# Nanobody edits against PqqD

The target was coenzyme PQQ synthesis protein D (PqqD) from Paenibacillaceae.

Target sequence: MSNINCNSVVSRTPGVVTRKEENRKFIVYNPATDEIHLLQPVAHAILKLCEYSCEVDKLASIASEEIPALGCEEGKMAVWKLLERLEQRKLVTISN

Starting nanobody, numbered sequentially: QVQLVESGGGLVQAGGSLRLSCAASGYTVSKRVNGWYRQAPGKERELVAGIGSRRGSTYYADSVKGRFTISRDNAKNTVYLQMNSLKPEDTAVYYCAALEGNDRFRSYWGQGTQVTVSS

Structure prediction before any mutation:
């Protein structure tokens, strides 16, 4: 598990697929781990932004602007916590 | 053509057990992600349990963890849901689903089987 900082680079794990469920959640399948996850809309939105490699600080700024639930000052900290959880599930890769 | 047929539902008293079966044709169950969904009256359909394609890693909704077990029998091309310690809240129509991965994530559904749990 990496220590995330402003200059860390985040990218989505290759081959991860998602599908919107009827109850506003997203089913996520990671073929590399063969694991199934359910993500809330905010976590899914962040995962989609990781489609291209990006520094964490830039990603947090974009997410705060594009995801209404993250539009406050504390929204960037929420992005960092969400990225940490996505990394723990191996849905993103974070490198320093 | 993909076809999924659920069976094993019925009426059972709280605390009882049922085993649901999903016979699949038109695809190999070990080559797809399979899941069981349920829909109670007036509620949205929810994923209850899932099983991955390669290693068979399993997923369970919090409401059923420790009580339900998803499994598959590749020789019979069948997916199962063992439901123990059933509660009235488990009353729903249960659907088997196969999820196609790749770039276009699709699902195939059976007709459903009714499970009714009485107090």
């Amino acid at each position: 598990m990496s220590n995330i900082n402003c200059n860390s680079v985040v990218s989505r794990t290759p081959g991860v697929v998602t599908r919107k469920e009827e109850n506003r959640k997203f089913i996520v399948y990671n073929p590399a781990t063969d694991e199934i996850h359910l993500l809330q809309p905010v976590a899914h939105a962040i995962l989609k932004l990781c489609e291209y490699s990006c520094e964490v600080d830039k990603l947090a700024s974009i997410a705060s602007e594009e995801i209404p639930a993250l539009g406050c000052e504390e929204g960037k900290m929420a992005v960092w916590k969400l990225l940490e959880r996505l990394e723990q599930r191996k849905l993103v890769t974070i490198s320093n | 053509q993909v076809q999924l047929v659920e069976s094993g539902g019925g009426l059972v008293q709280a605390g009882g057990s049922l085993r649901l079966s999903c016979a699949a044709s038109g695809y190999t169950v070990s080559k797809r992600v399979n899941g069981w969904y349920r829909q109670a009256p007036g509620k949205e359909r929810e994923l209850v349990a899932g099983i991955g394609s390669r290693r068979g890693s399993t997923y369970y909704a919090d409401s059923v963890k420790g009580r339900f077990t998803i499994s598959r029998d590749n020789a019979k091309n069948t997916v199962y849901l063992q439901m123990n310690s059933l509660k009235p809240e488990d009353t729903a129509v249960y659907y088997c689903a196969a999820l196609e991965g790749n770039d276009r994530f699709r699902s195939y559904w059976g007709q459903g089987t009714q499970v009714t749990v009485s107090s």

All structures and binding effects were computed, not measured.

## R104D

Binder Arg104, in CDR3, had no steady target contact. Relative to the starting design, the first reference, R104D was predicted to strongly disfavor complex formation. No reliable pose emerged, and the contacts did not explain the loss.

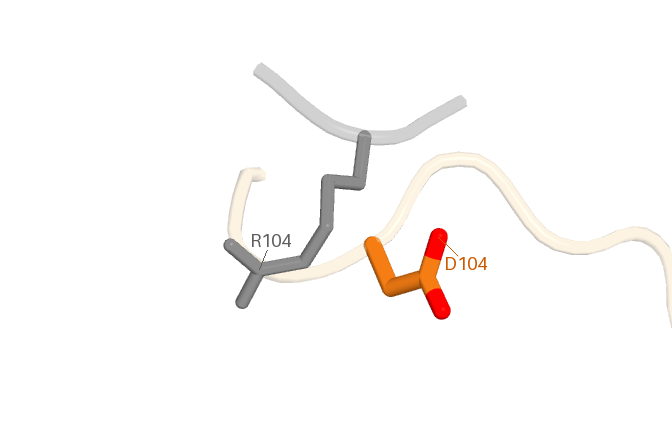
R104D overlaid on the reference pose, with the old side chain gray, the new one orange and no target residue (blue elsewhere) close enough to draw. These views use one predicted model apiece and draw its polar contacts as dashes; the text counts only contacts that most of the models share.

## Y59F

Binder Tyr59, in CDR2, rested on target Ile36 and Leu38. Predicted affinity for Y59F was severely compromised. The complex could not be placed confidently. Phenylalanine lacks only the hydroxyl, so that group may matter, although no hydrogen bond was seen for it.

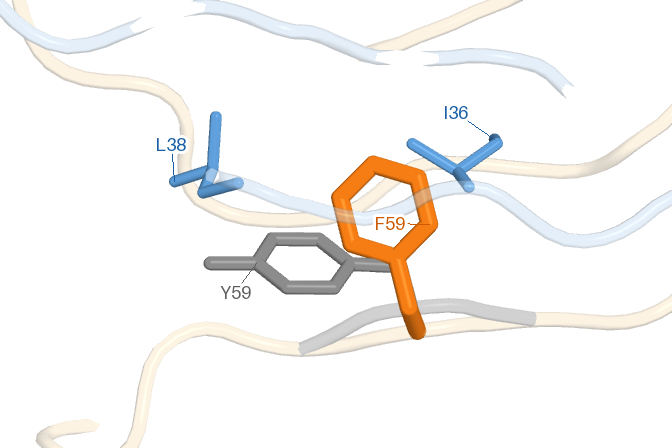
Y59F on the reference pose, with target Ile36 and Leu38.

## S57D

Binder Ser57, in CDR2, hydrogen-bonded with target Asp34. With S57D swapped in, the nanobody ended up a far weaker predicted binder. It had no dependable pose, plausibly because target Asp34 and Glu35 repelled the added carboxylate.

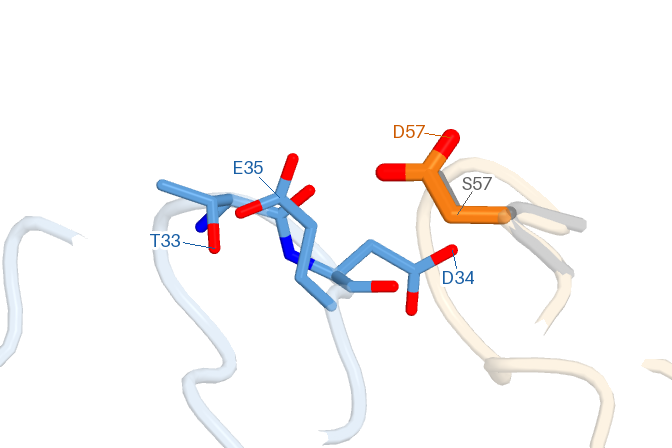
S57D on the reference pose, with target Thr33, Asp34 and Glu35.

## F105I

Binder Phe105, in CDR3, lay against target strand residues Val17, Thr18, Arg19 and Ile27. In the presence of F105I, modelled binding appeared diminished. The pose became uncertain; isoleucine probably could not cover the surface that the ring had.

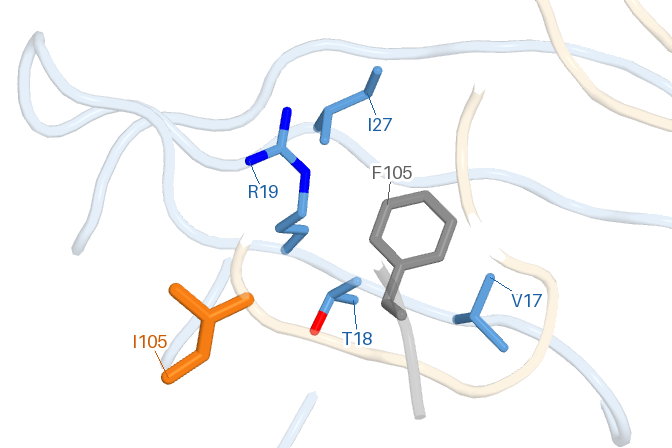
F105I on the reference pose, with target Val17, Thr18, Arg19 and Ile27.

## R54I+R55G+N102S

Binder Arg54 and Arg55, in CDR2, hydrogen-bonded along target Pro31 to Asp34, while Asn102 in CDR3 grazed target Val17. For predicted binding, these edits were essentially inconsequential, and they were not kept.

Ile54 only brushed target Asp34, Gly55 kept its backbone bond to that residue, and Ser102 remained peripheral. Binder Ser53 lost its hydrogen bond to target Tyr29. Both arginine side chains seemed dispensable, unless the edits offset one another.

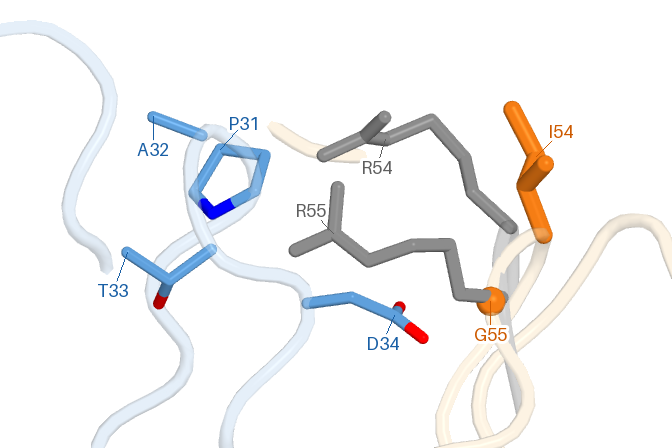
R54I+R55G with target Pro31 to Asp34.

## G52S+R54D+R104F

Binder Gly52 skimmed target Tyr29, Asp34 and Ile36. Binder Arg54 bonded to target Pro31, Ala32 and Asp34, and binder Arg104 had no steady partner. This mutant was predicted to bind far less strongly than the reference. It gave no trustworthy pose. Crowding at position 52 or an acid near target Asp34 could be responsible, but no edit was isolated.

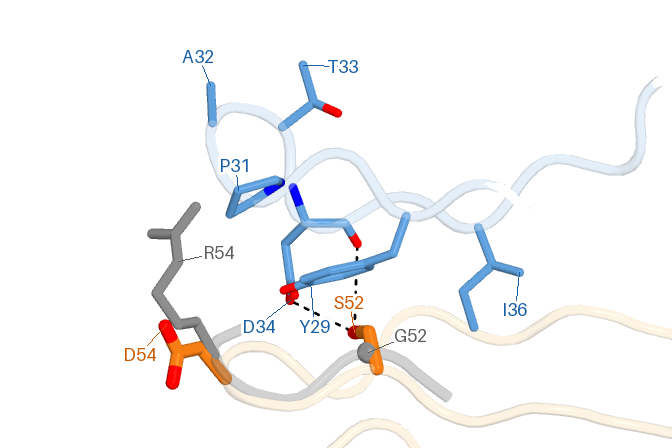
G52S+R54D with target Tyr29, Pro31 to Asp34, and Ile36.

## N34H+S53I+S57R

Binder Asn34, in CDR1, made no steady contact. In CDR2, Ser53 hydrogen-bonded to target Tyr29, and both Ser53 and Ser57 bonded to target Asp34. Relative to the reference, the edits were predicted to favor complex formation, and this mutant became the reference.

Ile53 packed against target Tyr29, while Arg57 lay along target Asp34 and Glu35, forming a salt bridge with the latter. Both kept their backbone bonds to Asp34. Binder His34 found no steady partner, and binder Arg55 lost its bond to target Thr33. Nonpolar packing and charge pairing probably helped, though no single edit could be credited.

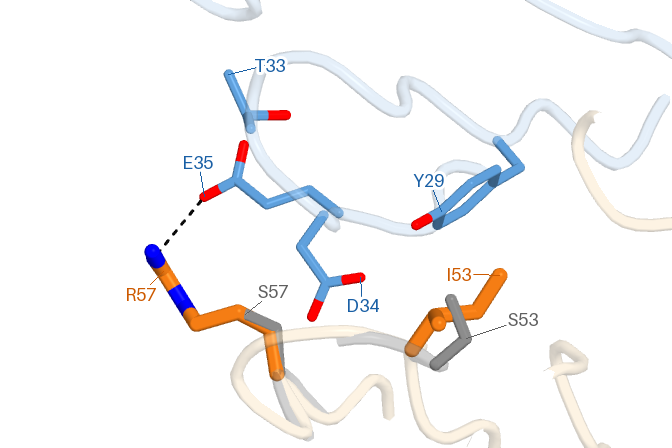
S53I+S57R with target Tyr29, Thr33, Asp34 and Glu35.

## V33S

Binder Val33, in CDR1, nestled against target Tyr29 and Ile36. Computed affinity for V33S was badly compromised. No convincing pose remained, likely because a small polar side chain suits this hydrophobic patch poorly.

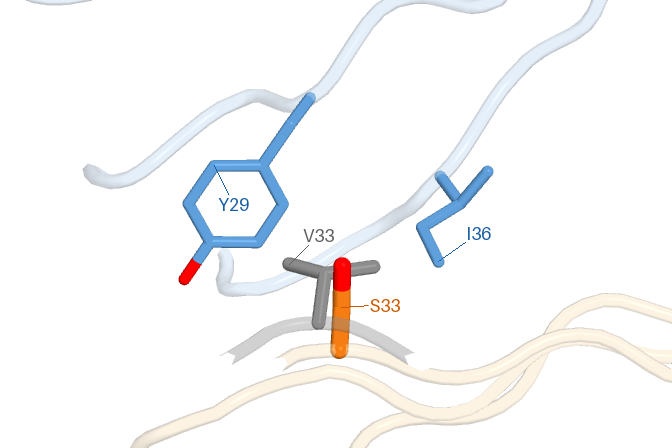
V33S with target Tyr29 and Ile36.

## L99N

Binder Leu99, in CDR3, lightly touched target Arg19 and Ile27. Swapping in L99N left a much weaker predicted binder. Its placement was unresolved. Leucine may supply nonpolar bulk that supports CDR3 or shields the interface.

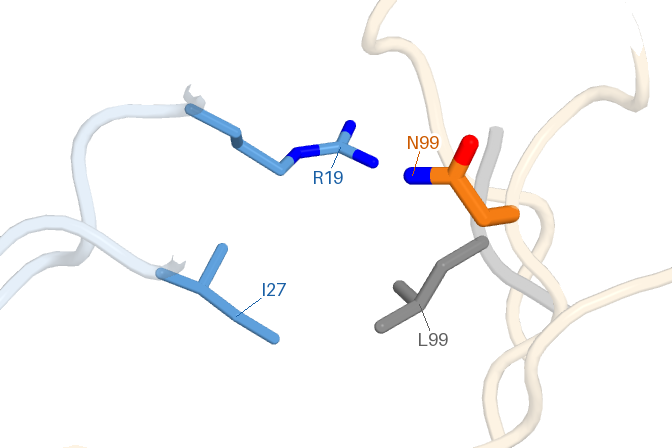
L99N on the reference pose, with target Arg19 and Ile27.

## V33I+Y59E+N102R

Binder Val33 and Tyr59 together covered target Tyr29, Ile36 and Leu38, and binder Asn102 grazed target Val17. With these edits present, predicted binding appeared diminished.

Ile33 retained only target Tyr29, and Glu59 only target Ile36. Arg102 stayed marginal, while binder Arg55 gained packing against target Asp34. Thinner hydrophobic coverage was a plausible cause, with the individual contributions unknown.

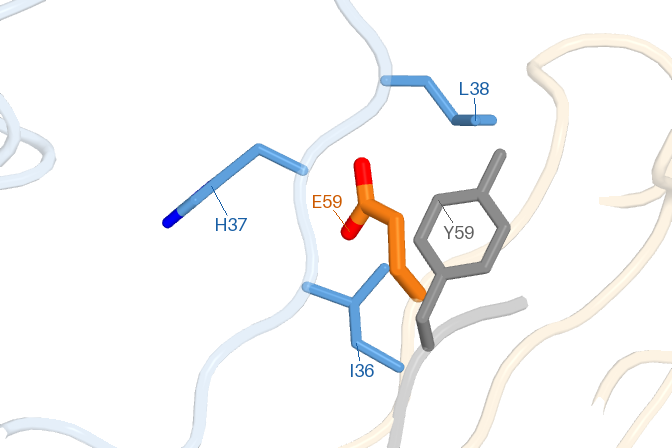
Y59E with target Ile36, His37 and Leu38.

## V33L+I51Y+I53Y

Binder Val33 and Ile53 both leaned on target Tyr29. Val33 also met target Ile36, which binder Ile51 just reached. In the model, this mutant seemed to bind far less strongly than the reference. No clear pose was found; the enlarged side chains may together have overfilled this region.

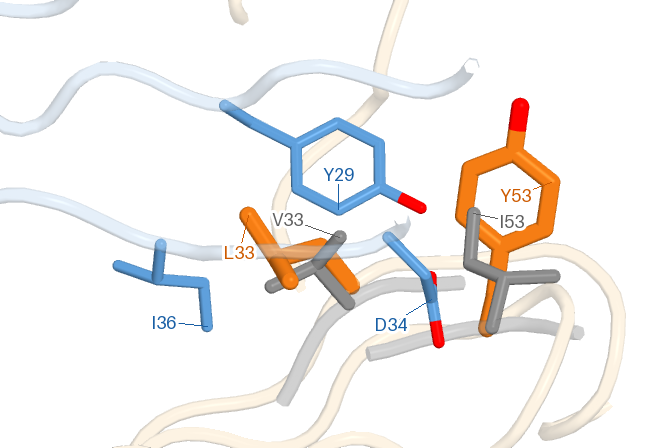
V33L+I53Y with target Tyr29, Asp34 and Ile36.

## I53F

Binder Ile53 contacted target Tyr29 and made a backbone bond to target Asp34. I53F was predicted to leave complex formation about the same as for the reference, and was not kept. Phe53 preserved both contacts, and binder Arg54 and Arg55 gained others along the adjacent target loop. Position 53 apparently accepted either hydrophobic shape.

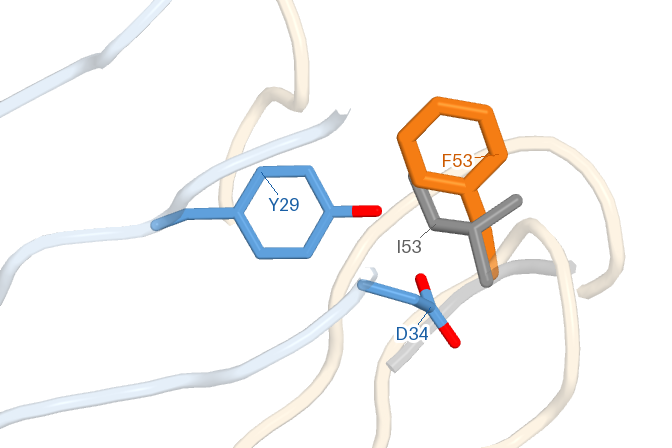
I53F with target Tyr29 and Asp34.

## Y59V

Binder Tyr59 spanned target Ile36 and Leu38. Expected affinity for Y59V fell sharply. The model settled on no firm pose, perhaps because valine was too short to bridge those residues.

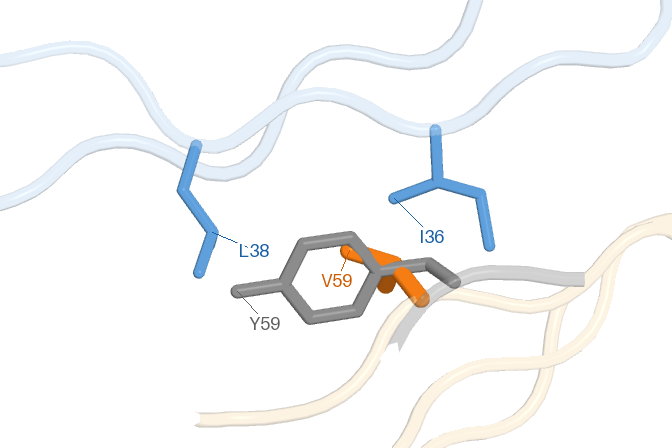
Y59V with target Ile36 and Leu38.

## Y59I

Isoleucine next replaced the same tyrosine over target Ile36 and Leu38. With Y59I, the nanobody ended up a weaker predicted binder. Ile59 met target Ile36 and His37 but missed Leu38, and new packing by binder Leu99 and Ser107 did not compensate. Together with Y59F, this suggested that hydrophobicity alone could not replace tyrosine.

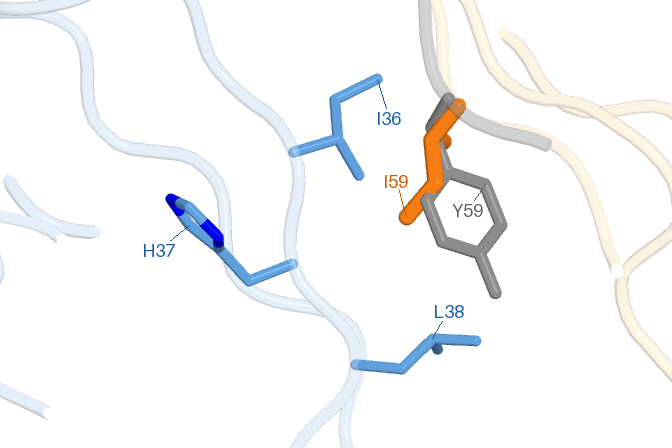
Y59I with target Ile36, His37 and Leu38.

## R55K

Binder Arg55 made a backbone hydrogen bond to target Asp34. In the presence of R55K, computed binding appeared largely unaffected, so arginine stayed. Lys55 kept the bond and added packing there, while binder Arg45 lost a backbone bond to target Glu22. As with Gly55, the main chain seemed to be what counted.

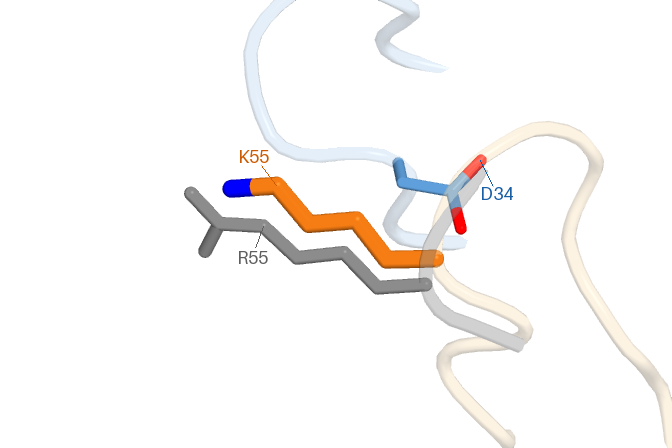
R55K with target Asp34.

## V33I+G52Q+S107G

Binder Val33 sat on target Tyr29 and Ile36, with binder Gly52 close by. Ser107, in CDR3, hydrogen-bonded to target Arg19. For predicted binding, the combination was very harmful. No credible pose resulted. Glutamine may not fit in glycine's space, but either other edit could also have contributed.

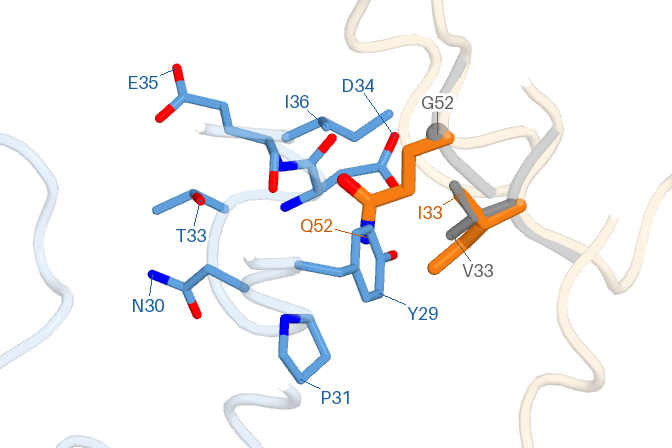
V33I+G52Q on the reference pose, with target residues including Tyr29, Asp34 and Ile36.

## S107M

This edit replaced binder Ser107, the hydrogen-bond partner of target Arg19. The mutant was predicted to bind much less strongly than the reference. Its pose was undetermined; methionine presumably added bulk without a polar interaction in return.

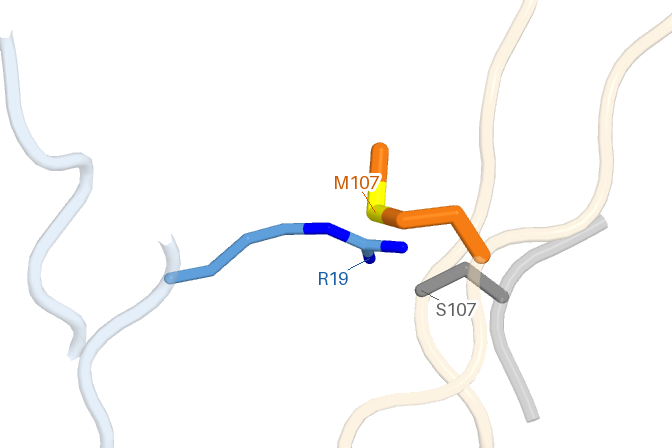
S107M on the reference pose, with target Arg19.

## S107R

Arginine then replaced the same serine beside target Arg19. Relative to the reference, S107R seemed to favor complex formation in the model, and it was carried forward.

Arg107 packed along target Arg19 and formed a salt bridge with target Glu21. Reaching that acid apparently outweighed the closeness of the like charges.

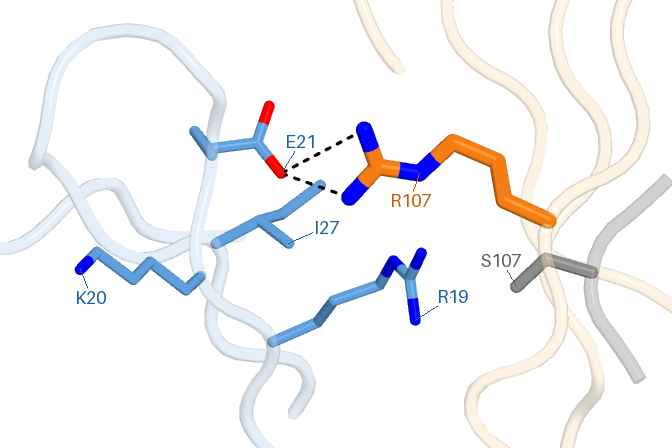
S107R with target Arg19, Lys20, Glu21 and Ile27.

## R32W

Binder Arg32, in CDR1, had no lasting target contact. Predicted affinity for R32W improved, and the edit was kept.

Trp32 had no steady partner either. However, binder Leu99 gained packing against target Ile27, binder Phe105 reached target Tyr29, and binder Arg104 made a backbone bond to target Arg19. The benefit was probably indirect, through the positioning of CDR3.

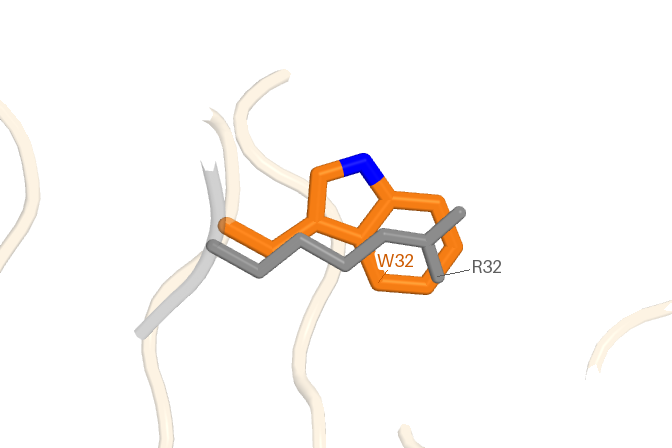
R32W, with no target residue near enough to draw.

## R32W+N34H+S53I+S57R+S107R

The best design carried these edits. It was predicted to bind far better than the start, with a confidently modelled interface.

Final sequence: QVQLVESGGGLVQAGGSLRLSCAASGYTVSKWVHGWYRQAPGKERELVAGIGIRRGRTYYADSVKGRFTISRDNAKNTVYLQMNSLKPEDTAVYYCAALEGNDRFRRYWGQGTQVTVSS

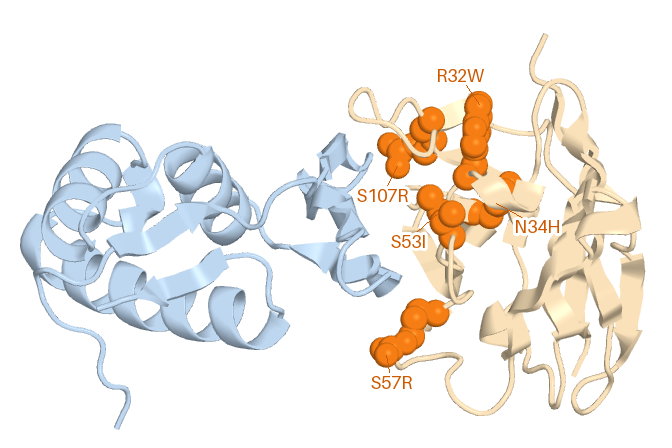
The final complex, with the target pale blue, the binder pale orange and side chains that differ from the start as orange spheres.

## What PqqD wants from a binder

The predictions favored close packing on the target's strands: binder Val33 on target Tyr29 and Ile36, binder Tyr59 on target Ile36 and Leu38, and binder Leu99 and the aromatic Phe105 around target Ile27. Binder position 53 suited isoleucine or phenylalanine against target Tyr29.

Around that core, they favored arginines at binder positions 57 and 107, paired with target Glu35 and Glu21 respectively. Binder residues 53 to 57 held target Asp34 through backbone bonds, leaving side-chain freedom at 55. Framework Tyr37 and Arg45 engaged target Glu21 and Glu22, and binder Trp32 appeared to help from outside the interface.

The predictions disfavored replacing binder Tyr59, shrinking Phe105, small polar residues at 33 or 99, aspartate at 57 or 104, and methionine at 107. Enlarging binder Val33 or Gly52 also fared poorly, though it was tried only alongside other edits.